Reading the interface of a nanobody designed against a DjlA domain protein

The target is a co-chaperone DjlA N-terminal domain-containing protein from Cytophagales. The site on it is mostly helical, with a short stretch of loop, and mixes hydrophobic side chains with glutamines and charged residues.

Target sequence: MNTNEEVNTLDQSTAEPADLYMGLGSVAYALAKVDGRIQLAEMQTVKELLASVPHGDLALYAFFLRENCGETVEEAYAFGMRRFSNNRKGLTEPLKKQFINILIQIAQAHDDTSRKEQELIKRFRRDLRRL

Starting nanobody: DVQLVESGGGVVQPGGSLRLSCVASGYEGMEVMFGWYRQAPGKEREKVAHIPDFVPPKYADSAKGRFTISRDESKNTVYLQMNSLRPEDTAAYYCRAQDLITFEQYWGQGTLVTVSS

Computed backbone of the complex, before any changes:
């Protein structure tokens, strides 16, 4: 990718990378909420993990926006999948693996992943594969 | 046929150090995450640490700042470096591999760590 191509790609990729991380934040909310209330350990883990990714502030913003608005698990999941669907080029295989691993880490904040969390993560893998 | 063999346990005085090793085999072609757990007598098994591929390792509060999990993929070995050991760390330590697609778990037989004066 050359300098001019990178600048042109950055105009489109700036929106694409930001959208991917907004999607990550929304799906992370869906996961954290799937068992009901989000526990303090999960919230701490979300803050740590999402802050460490590129555009971490956007991922956290998207997460807390859904918490503040009281979105359902399904609404948050659908929003996130739309971000990914609209940005297929930027959603590389390594990035998909990273996003899935982040969700697993959130689910395992204190305890092993619950059945509902496992089902959501399995669904996420399938939906990402179908993009 | 995932197999996990722990070693490195023993008796050590408070403030001492031990390095646990977990030699893993039979996971070729699988997407797995390794971790260390422990179980003190009369207590529930608890997570100590796990090491994912793409994000930093995660530690239980009791382990933070004292224990370090690491992996040498060329030797198929996962390590737990335990420093500043306390009597409360006395437990059987278990290596775990979790299949990240199915969520099935595989456990080693454990290695005993005893911290006493």
């Amino acid at each position: 990718m050359n300098t001019n191509e990178e600048v042109n790609t950055l105009d489109q990729s700036t929106a694409e990378p930001a959208d991917l991380y907004m999607g990550l934040g929304s799906v992370a909310y869906a996961l954290a909420k799937v068992d009901g209330r989000i526990q303090l350990a999960e919230m701490q883990t979300v803050k740590e993990l999402l802050a460490s990714v590129p555009h971490g502030d956007l991922a956290l913003y998207a997460f807390f926006l859904r918490e503040n608005c009281g979105e359902t698990v399904e609404e948050a999941y659908a929003f996130g999948m739309r971000r990914f669907s609209n940005n297929r080029k930027g959603l590389t295989e390594p990035l998909k693996k990273q996003f899935i691993n982040i969700l697993i880490q959130i689910a395992q904040a204190h305890d092993d992943t619950s059945r509902k969390e496992q089902e959501l993560i399995k669904r996420f893998r399938r939906d990402l594969r179908r993009l | 046929d995932v197999q996990l063999v722990e070693s490195g346990g023993g008796v050590v005085q408070p403030g001492g150090s031990l390095r646990l090793s977990c030699v893993a085999s039979g996971y070729e072609g699988m997407e797995v995450m390794f971790g260390w757990y422990r179980q003190a007598p009369g207590k529930e098994r608890e997570k100590v640490a796990h090491i994912p591929d793409f994000v930093p390792p995660k530690y239980a509060d009791s382990a933070k700042g004292r224990f370090t999990i690491s992996r040498d993929e060329s030797k198929n070995t996962v390590y737990l470096q335990m420093n500043s050991l306390r009597p409360e760390d006395t437990a059987a330590y278990y290596c775990r591999a979790q299949d990240l697609i199915t969520f099935e778990q595989y456990w080693g037989q454990g290695t005993l760590v005893t911290v006493s004066s």

The structures and outcomes described here are all computed rather than measured, with each mutant judged at its predicted interface. Residues are numbered sequentially along each chain, without an antibody numbering scheme. Each mutant is compared with the parent sequence, the best design up to that point, and a swap is carried forward only where stated.

1. What does F103→G do in the binder's CDR3? The mutant is predicted to bind much more weakly. The phenylalanine rests against target I104, Q118, I121 and K122, whereas with glycine the nanobody cannot be placed with confidence. The ring probably serves as an anchor, covering the isoleucines and the nonpolar stems of their neighbours.

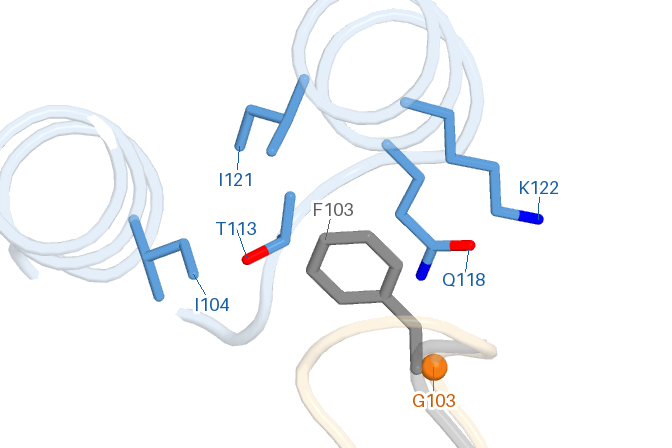
F103→G laid onto the parent's pose, with the old side chain in gray, the new residue in orange and target I104, T113, Q118, I121 and K122 in blue. Here and below, any dashes link polar atoms that lie close in one sampled model; some don't hold up in repeat predictions, and the text doesn't count them.

2. How does L100→W fare in the same loop? The modelled interaction gets far weaker. Leucine touches target I104 while its backbone hydrogen-bonds to target R125. Tryptophan yields no reliable binding arrangement, which suggests that its large ring does not fit there.

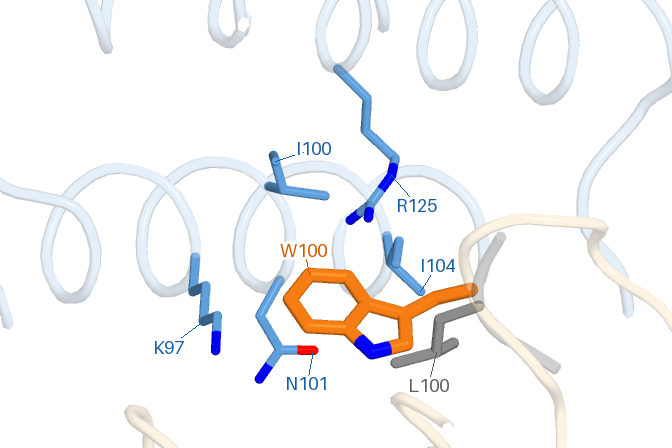
L100→W among target K97, N101, I104 and R125.

3. What follows from V55→T in CDR2? This is a poorer predicted binder. Valine meets target L49, but the threonine mutant has no dependable docked position. Since the side chains are similar in shape, the likely cost is placing a hydroxyl in a hydrophobic contact.

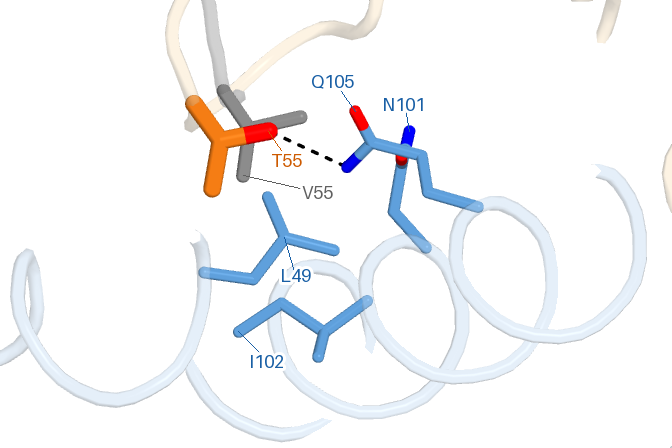
V55→T beside target L49, N101, I102 and Q105.

4. Does Q105→D in the binder's CDR3 make a difference? The swap is predicted to be neutral. Glutamine's hydrogen bond to target D112 disappears, aspartate finds no lasting partner, and binder F103 loses touch with target I104. These contacts apparently add little.

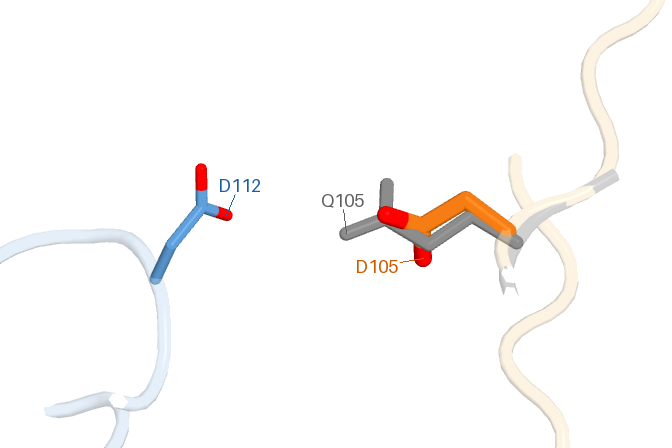
Binder Q105→D near target D112.

5. What is the effect of K58→T in CDR2? The mutant is predicted to bind much more tightly and becomes the parent sequence. Lysine's hydrogen bond to target T45 and salt bridge with target E48 give way to a hydrogen bond from threonine to target Q105. Binder H50 now meets target Q108, while binder P52 and the D53 backbone engage target N101, although framework K47 loses its bond to the target Q108 backbone. A shorter side chain may let CDR2 settle against the helix, outweighing the salt bridge.

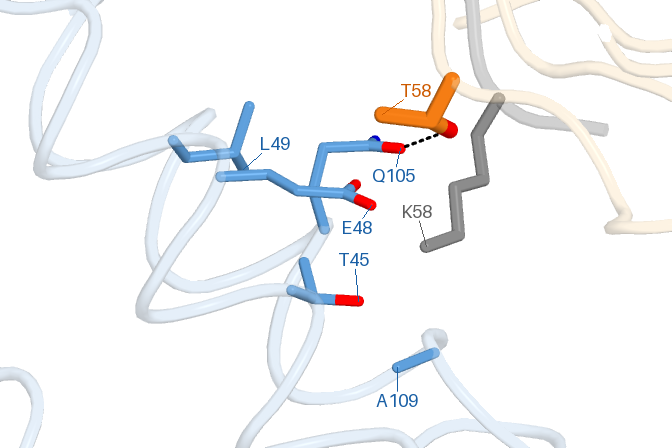
K58→T with target T45, E48, L49, Q105 and A109.

6. How does CDR2 respond to D53→W? The swap is predicted to be strongly deleterious. The backbone hydrogen bond to target N101 is lost, and tryptophan only grazes that residue. Binder F54 and V55 also part from target P94 and L49, respectively. Despite new polar contacts elsewhere, the bulky ring seems to unseat the loop.

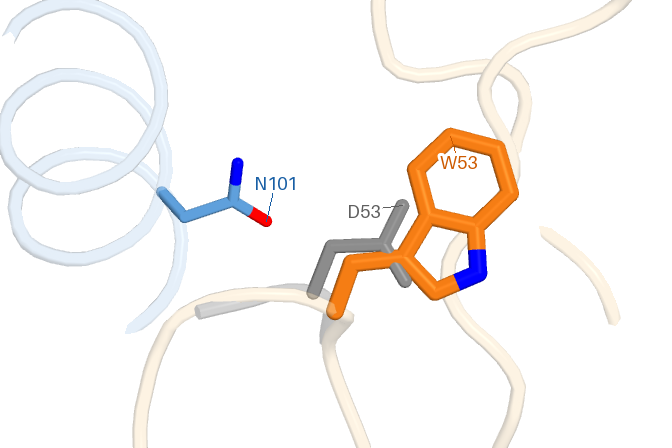
D53→W next to target N101.

7. What about H50→S, also in CDR2? The result is a far poorer predicted binder. Serine keeps the hydrogen bond to target Q105 but lacks histidine's contact with target Q108, and the binder also loses contact with target P94 and L49. The ring probably provides shape and support that a hydrogen bond alone cannot.

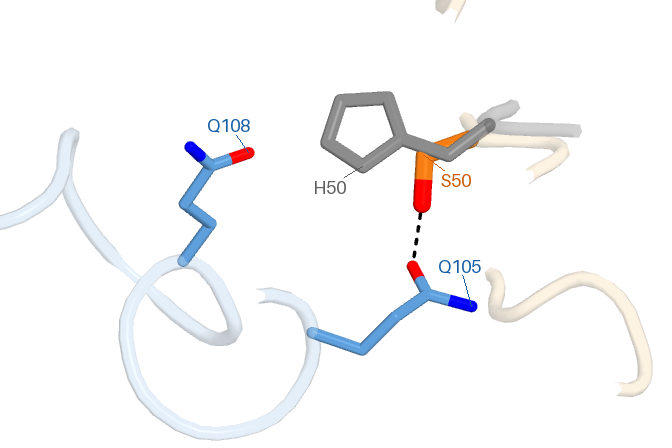
H50→S facing target Q105 and Q108.

8. Where does P52→I in CDR2 lead? The modelled interaction gets stronger, and this mutant is the new parent sequence. Isoleucine retains proline's contacts with target N101 and Q105 and also reaches target I104. Binder M33 now lies against target I104 and Q108, and binder P56 against target L49. Fuller hydrophobic packing plausibly outweighs the losses, which include the hydrogen bond from binder H50 to target Q105.

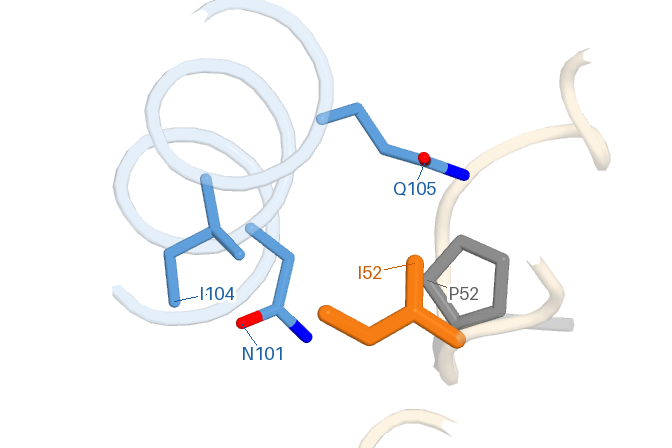
P52→I alongside target N101, I104 and Q105.

9. What happens with F103→L in CDR3? Predicted binding is much weaker. In the parent sequence, the ring nestles among target T113, Q118, I121 and K122, but with leucine no convincing complex emerges. Hydrophobic character alone appears insufficient here.

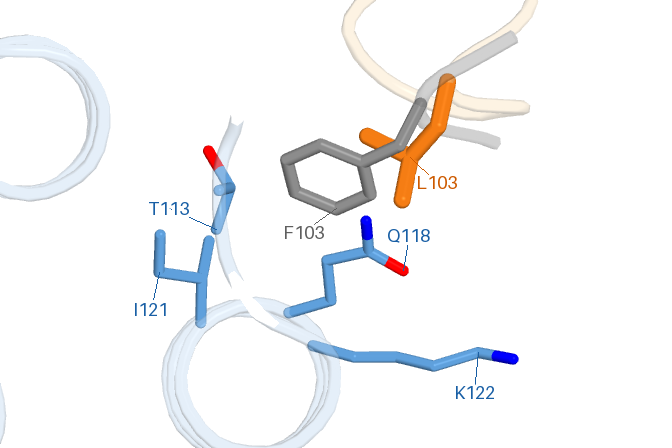
F103→L amid target T113, Q118, I121 and K122.

10. How does M33→T in CDR1 compare? It is predicted to be tolerated, with no clear gain. Methionine's contacts with target I104 and Q108 vanish, and threonine makes no consistent contact of its own. New hydrogen bonds from binder K47 and H50 to target Q108 may compensate.

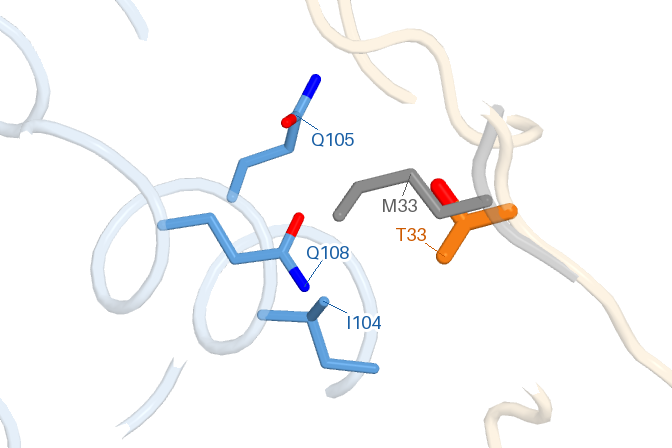
M33→T near target I104, Q105 and Q108.

11. What does T58→Y bring to CDR2? The modelled interaction stays about the same. Threonine touches target L49 and hydrogen-bonds to target Q105, while tyrosine leans on target A109 instead. Binder K47 and H50 gain hydrogen bonds as some packing is lost elsewhere, in what looks like an even trade.

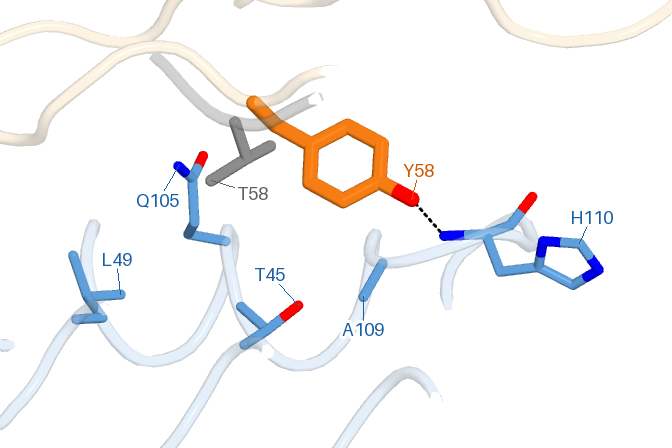
T58→Y with target T45, L49, Q105, A109 and H110.

12. And F103→M in CDR3? This swap is predicted to be severely damaging. Phenylalanine's fit against target T113, Q118, I121 and K122 is replaced by an uncertain placement of the whole nanobody. Together with the glycine and leucine mutants, this suggests that the patch needs a broad, flat ring.

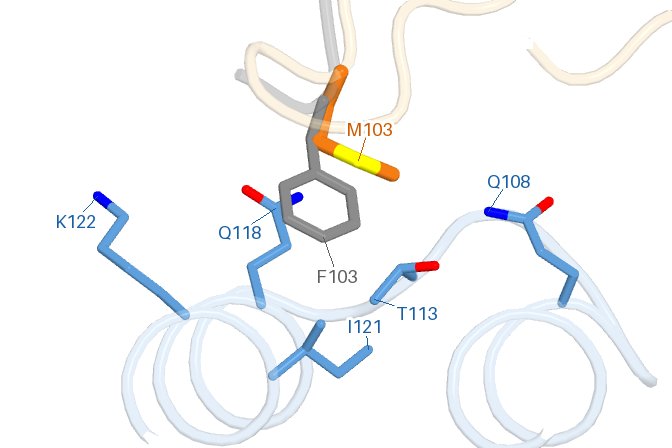
F103→M among target Q108, T113, Q118, I121 and K122.

13. Does T58→I in CDR2 change the picture? The mutant is predicted to bind about as tightly as the parent sequence. Isoleucine still touches target Q105 but gives up the hydrogen bond to it and the contact with target L49. Binder H50 now bonds to that glutamine, perhaps standing in for the missing hydroxyl.

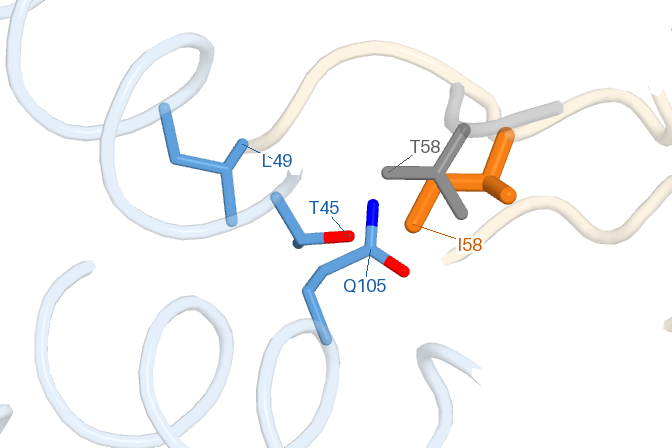
T58→I beside target T45, L49 and Q105.

14. What comes of P56→A in CDR2? The predicted effect is neutral. Alanine loses proline's contact with target L49 but preserves the backbone hydrogen bond to target Q105, so the proline ring seems dispensable.

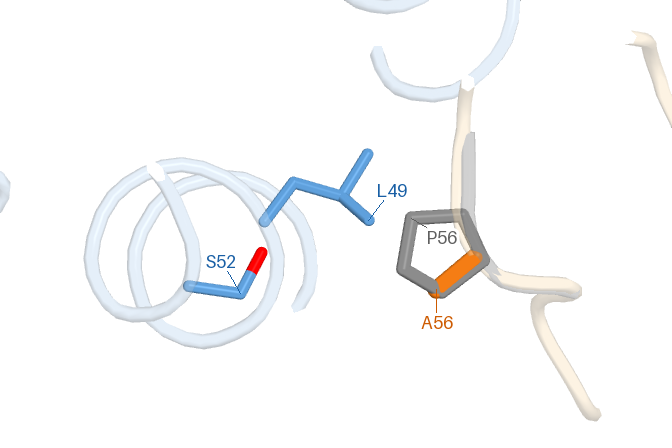
P56→A near target L49 and S52.

15. How does T58→N fare in that loop? It gives a comparable predicted binder. Threonine's contacts with target L49 and Q105 dwindle to a faint brush with the latter, and framework K64 loses its salt bridge with target E48, while binder K47 and H50 gain hydrogen bonds. With tyrosine, isoleucine and asparagine all tolerated, the earlier gain here probably owes more to removing lysine than to adding threonine.

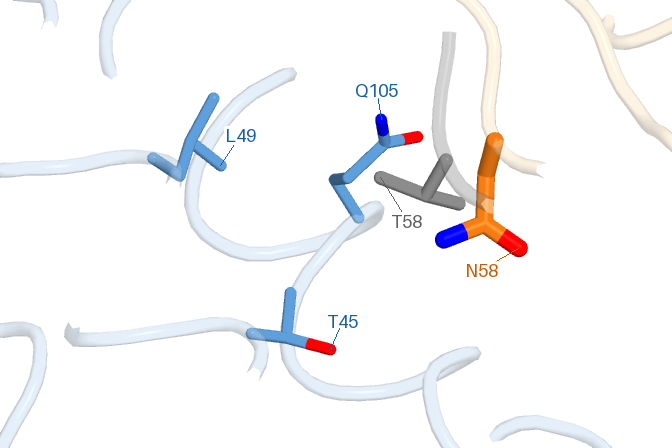
T58→N facing target T45, L49 and Q105.

16. What does L100→T do in CDR3? The swap is predicted to be beneficial and joins the parent sequence. Threonine keeps leucine's contact with target I104 and the backbone hydrogen bond to target R125, and adds a side-chain hydrogen bond to that arginine, though binder I101 draws away from it. A compact residue with both a methyl and a hydroxyl seems to suit this boundary between nonpolar and charged surface.

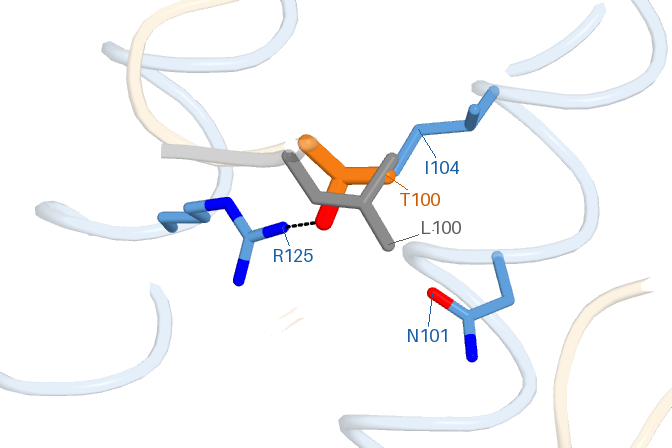
Binder L100→T with target N101, I104 and R125.

17. What is the effect of I101→E next door? Predicted binding is essentially unchanged. Isoleucine only skims target K122 and R125, whereas glutamate lies along that arginine and forms a salt bridge with it. The new contacts do not explain the lack of gain, though the cost of pulling charges out of water may offset their attraction.

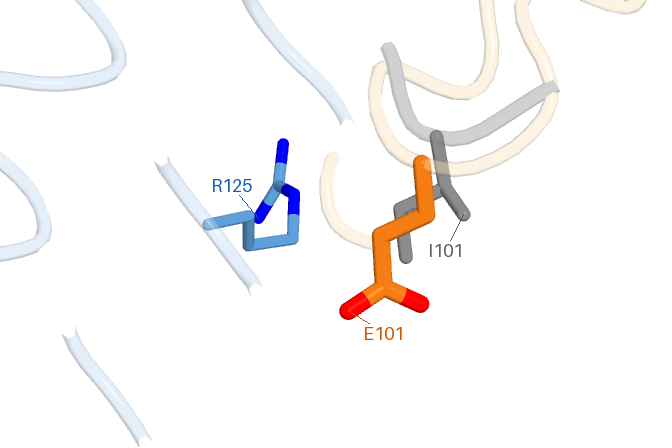
I101→E next to target R125.

The best design overall carries P52→I/K58→T/L100→T. It is predicted to bind much more tightly than the starting nanobody, and its interface is modelled with confidence.

Final nanobody: DVQLVESGGGVVQPGGSLRLSCVASGYEGMEVMFGWYRQAPGKEREKVAHIIDFVPPTYADSAKGRFTISRDESKNTVYLQMNSLRPEDTAAYYCRAQDTITFEQYWGQGTLVTVSS

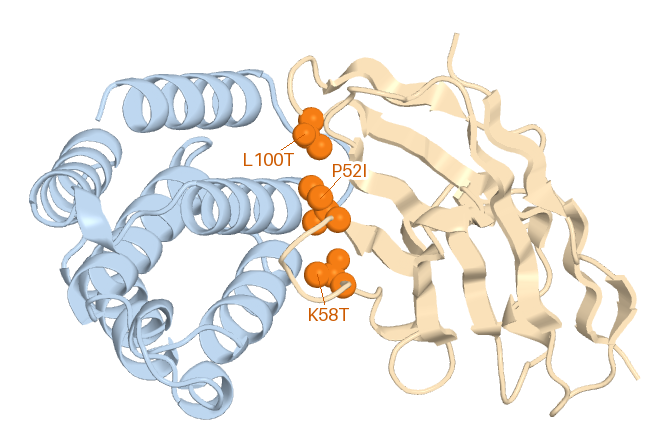
The whole final complex, with the target in pale blue, the binder in pale orange and the side chains that differ from the start as orange spheres.

The predictions favor a binder that grips the target helix around N101, I104, Q105 and Q108 with CDR2, while CDR3 covers the target's Q118 to R125 stretch. In CDR3, they favor phenylalanine at 103 and a small side chain at 100, such as threonine, that can touch target I104 and hydrogen-bond to target R125. In CDR2, they favor histidine at 50, branched hydrophobic residues at 52 and 55, the retained aspartate at 53, and an uncharged residue at 58, where several shapes serve. Binder positions 33, 56, 101 and 105 each tolerate the swap tried.

The choices to avoid in the binder are glycine, leucine or methionine at 103, tryptophan at 53 or 100, serine at 50, threonine at 55 and lysine at 58. Across these mutants, a close fit appears to matter more to predicted binding than an extra salt bridge.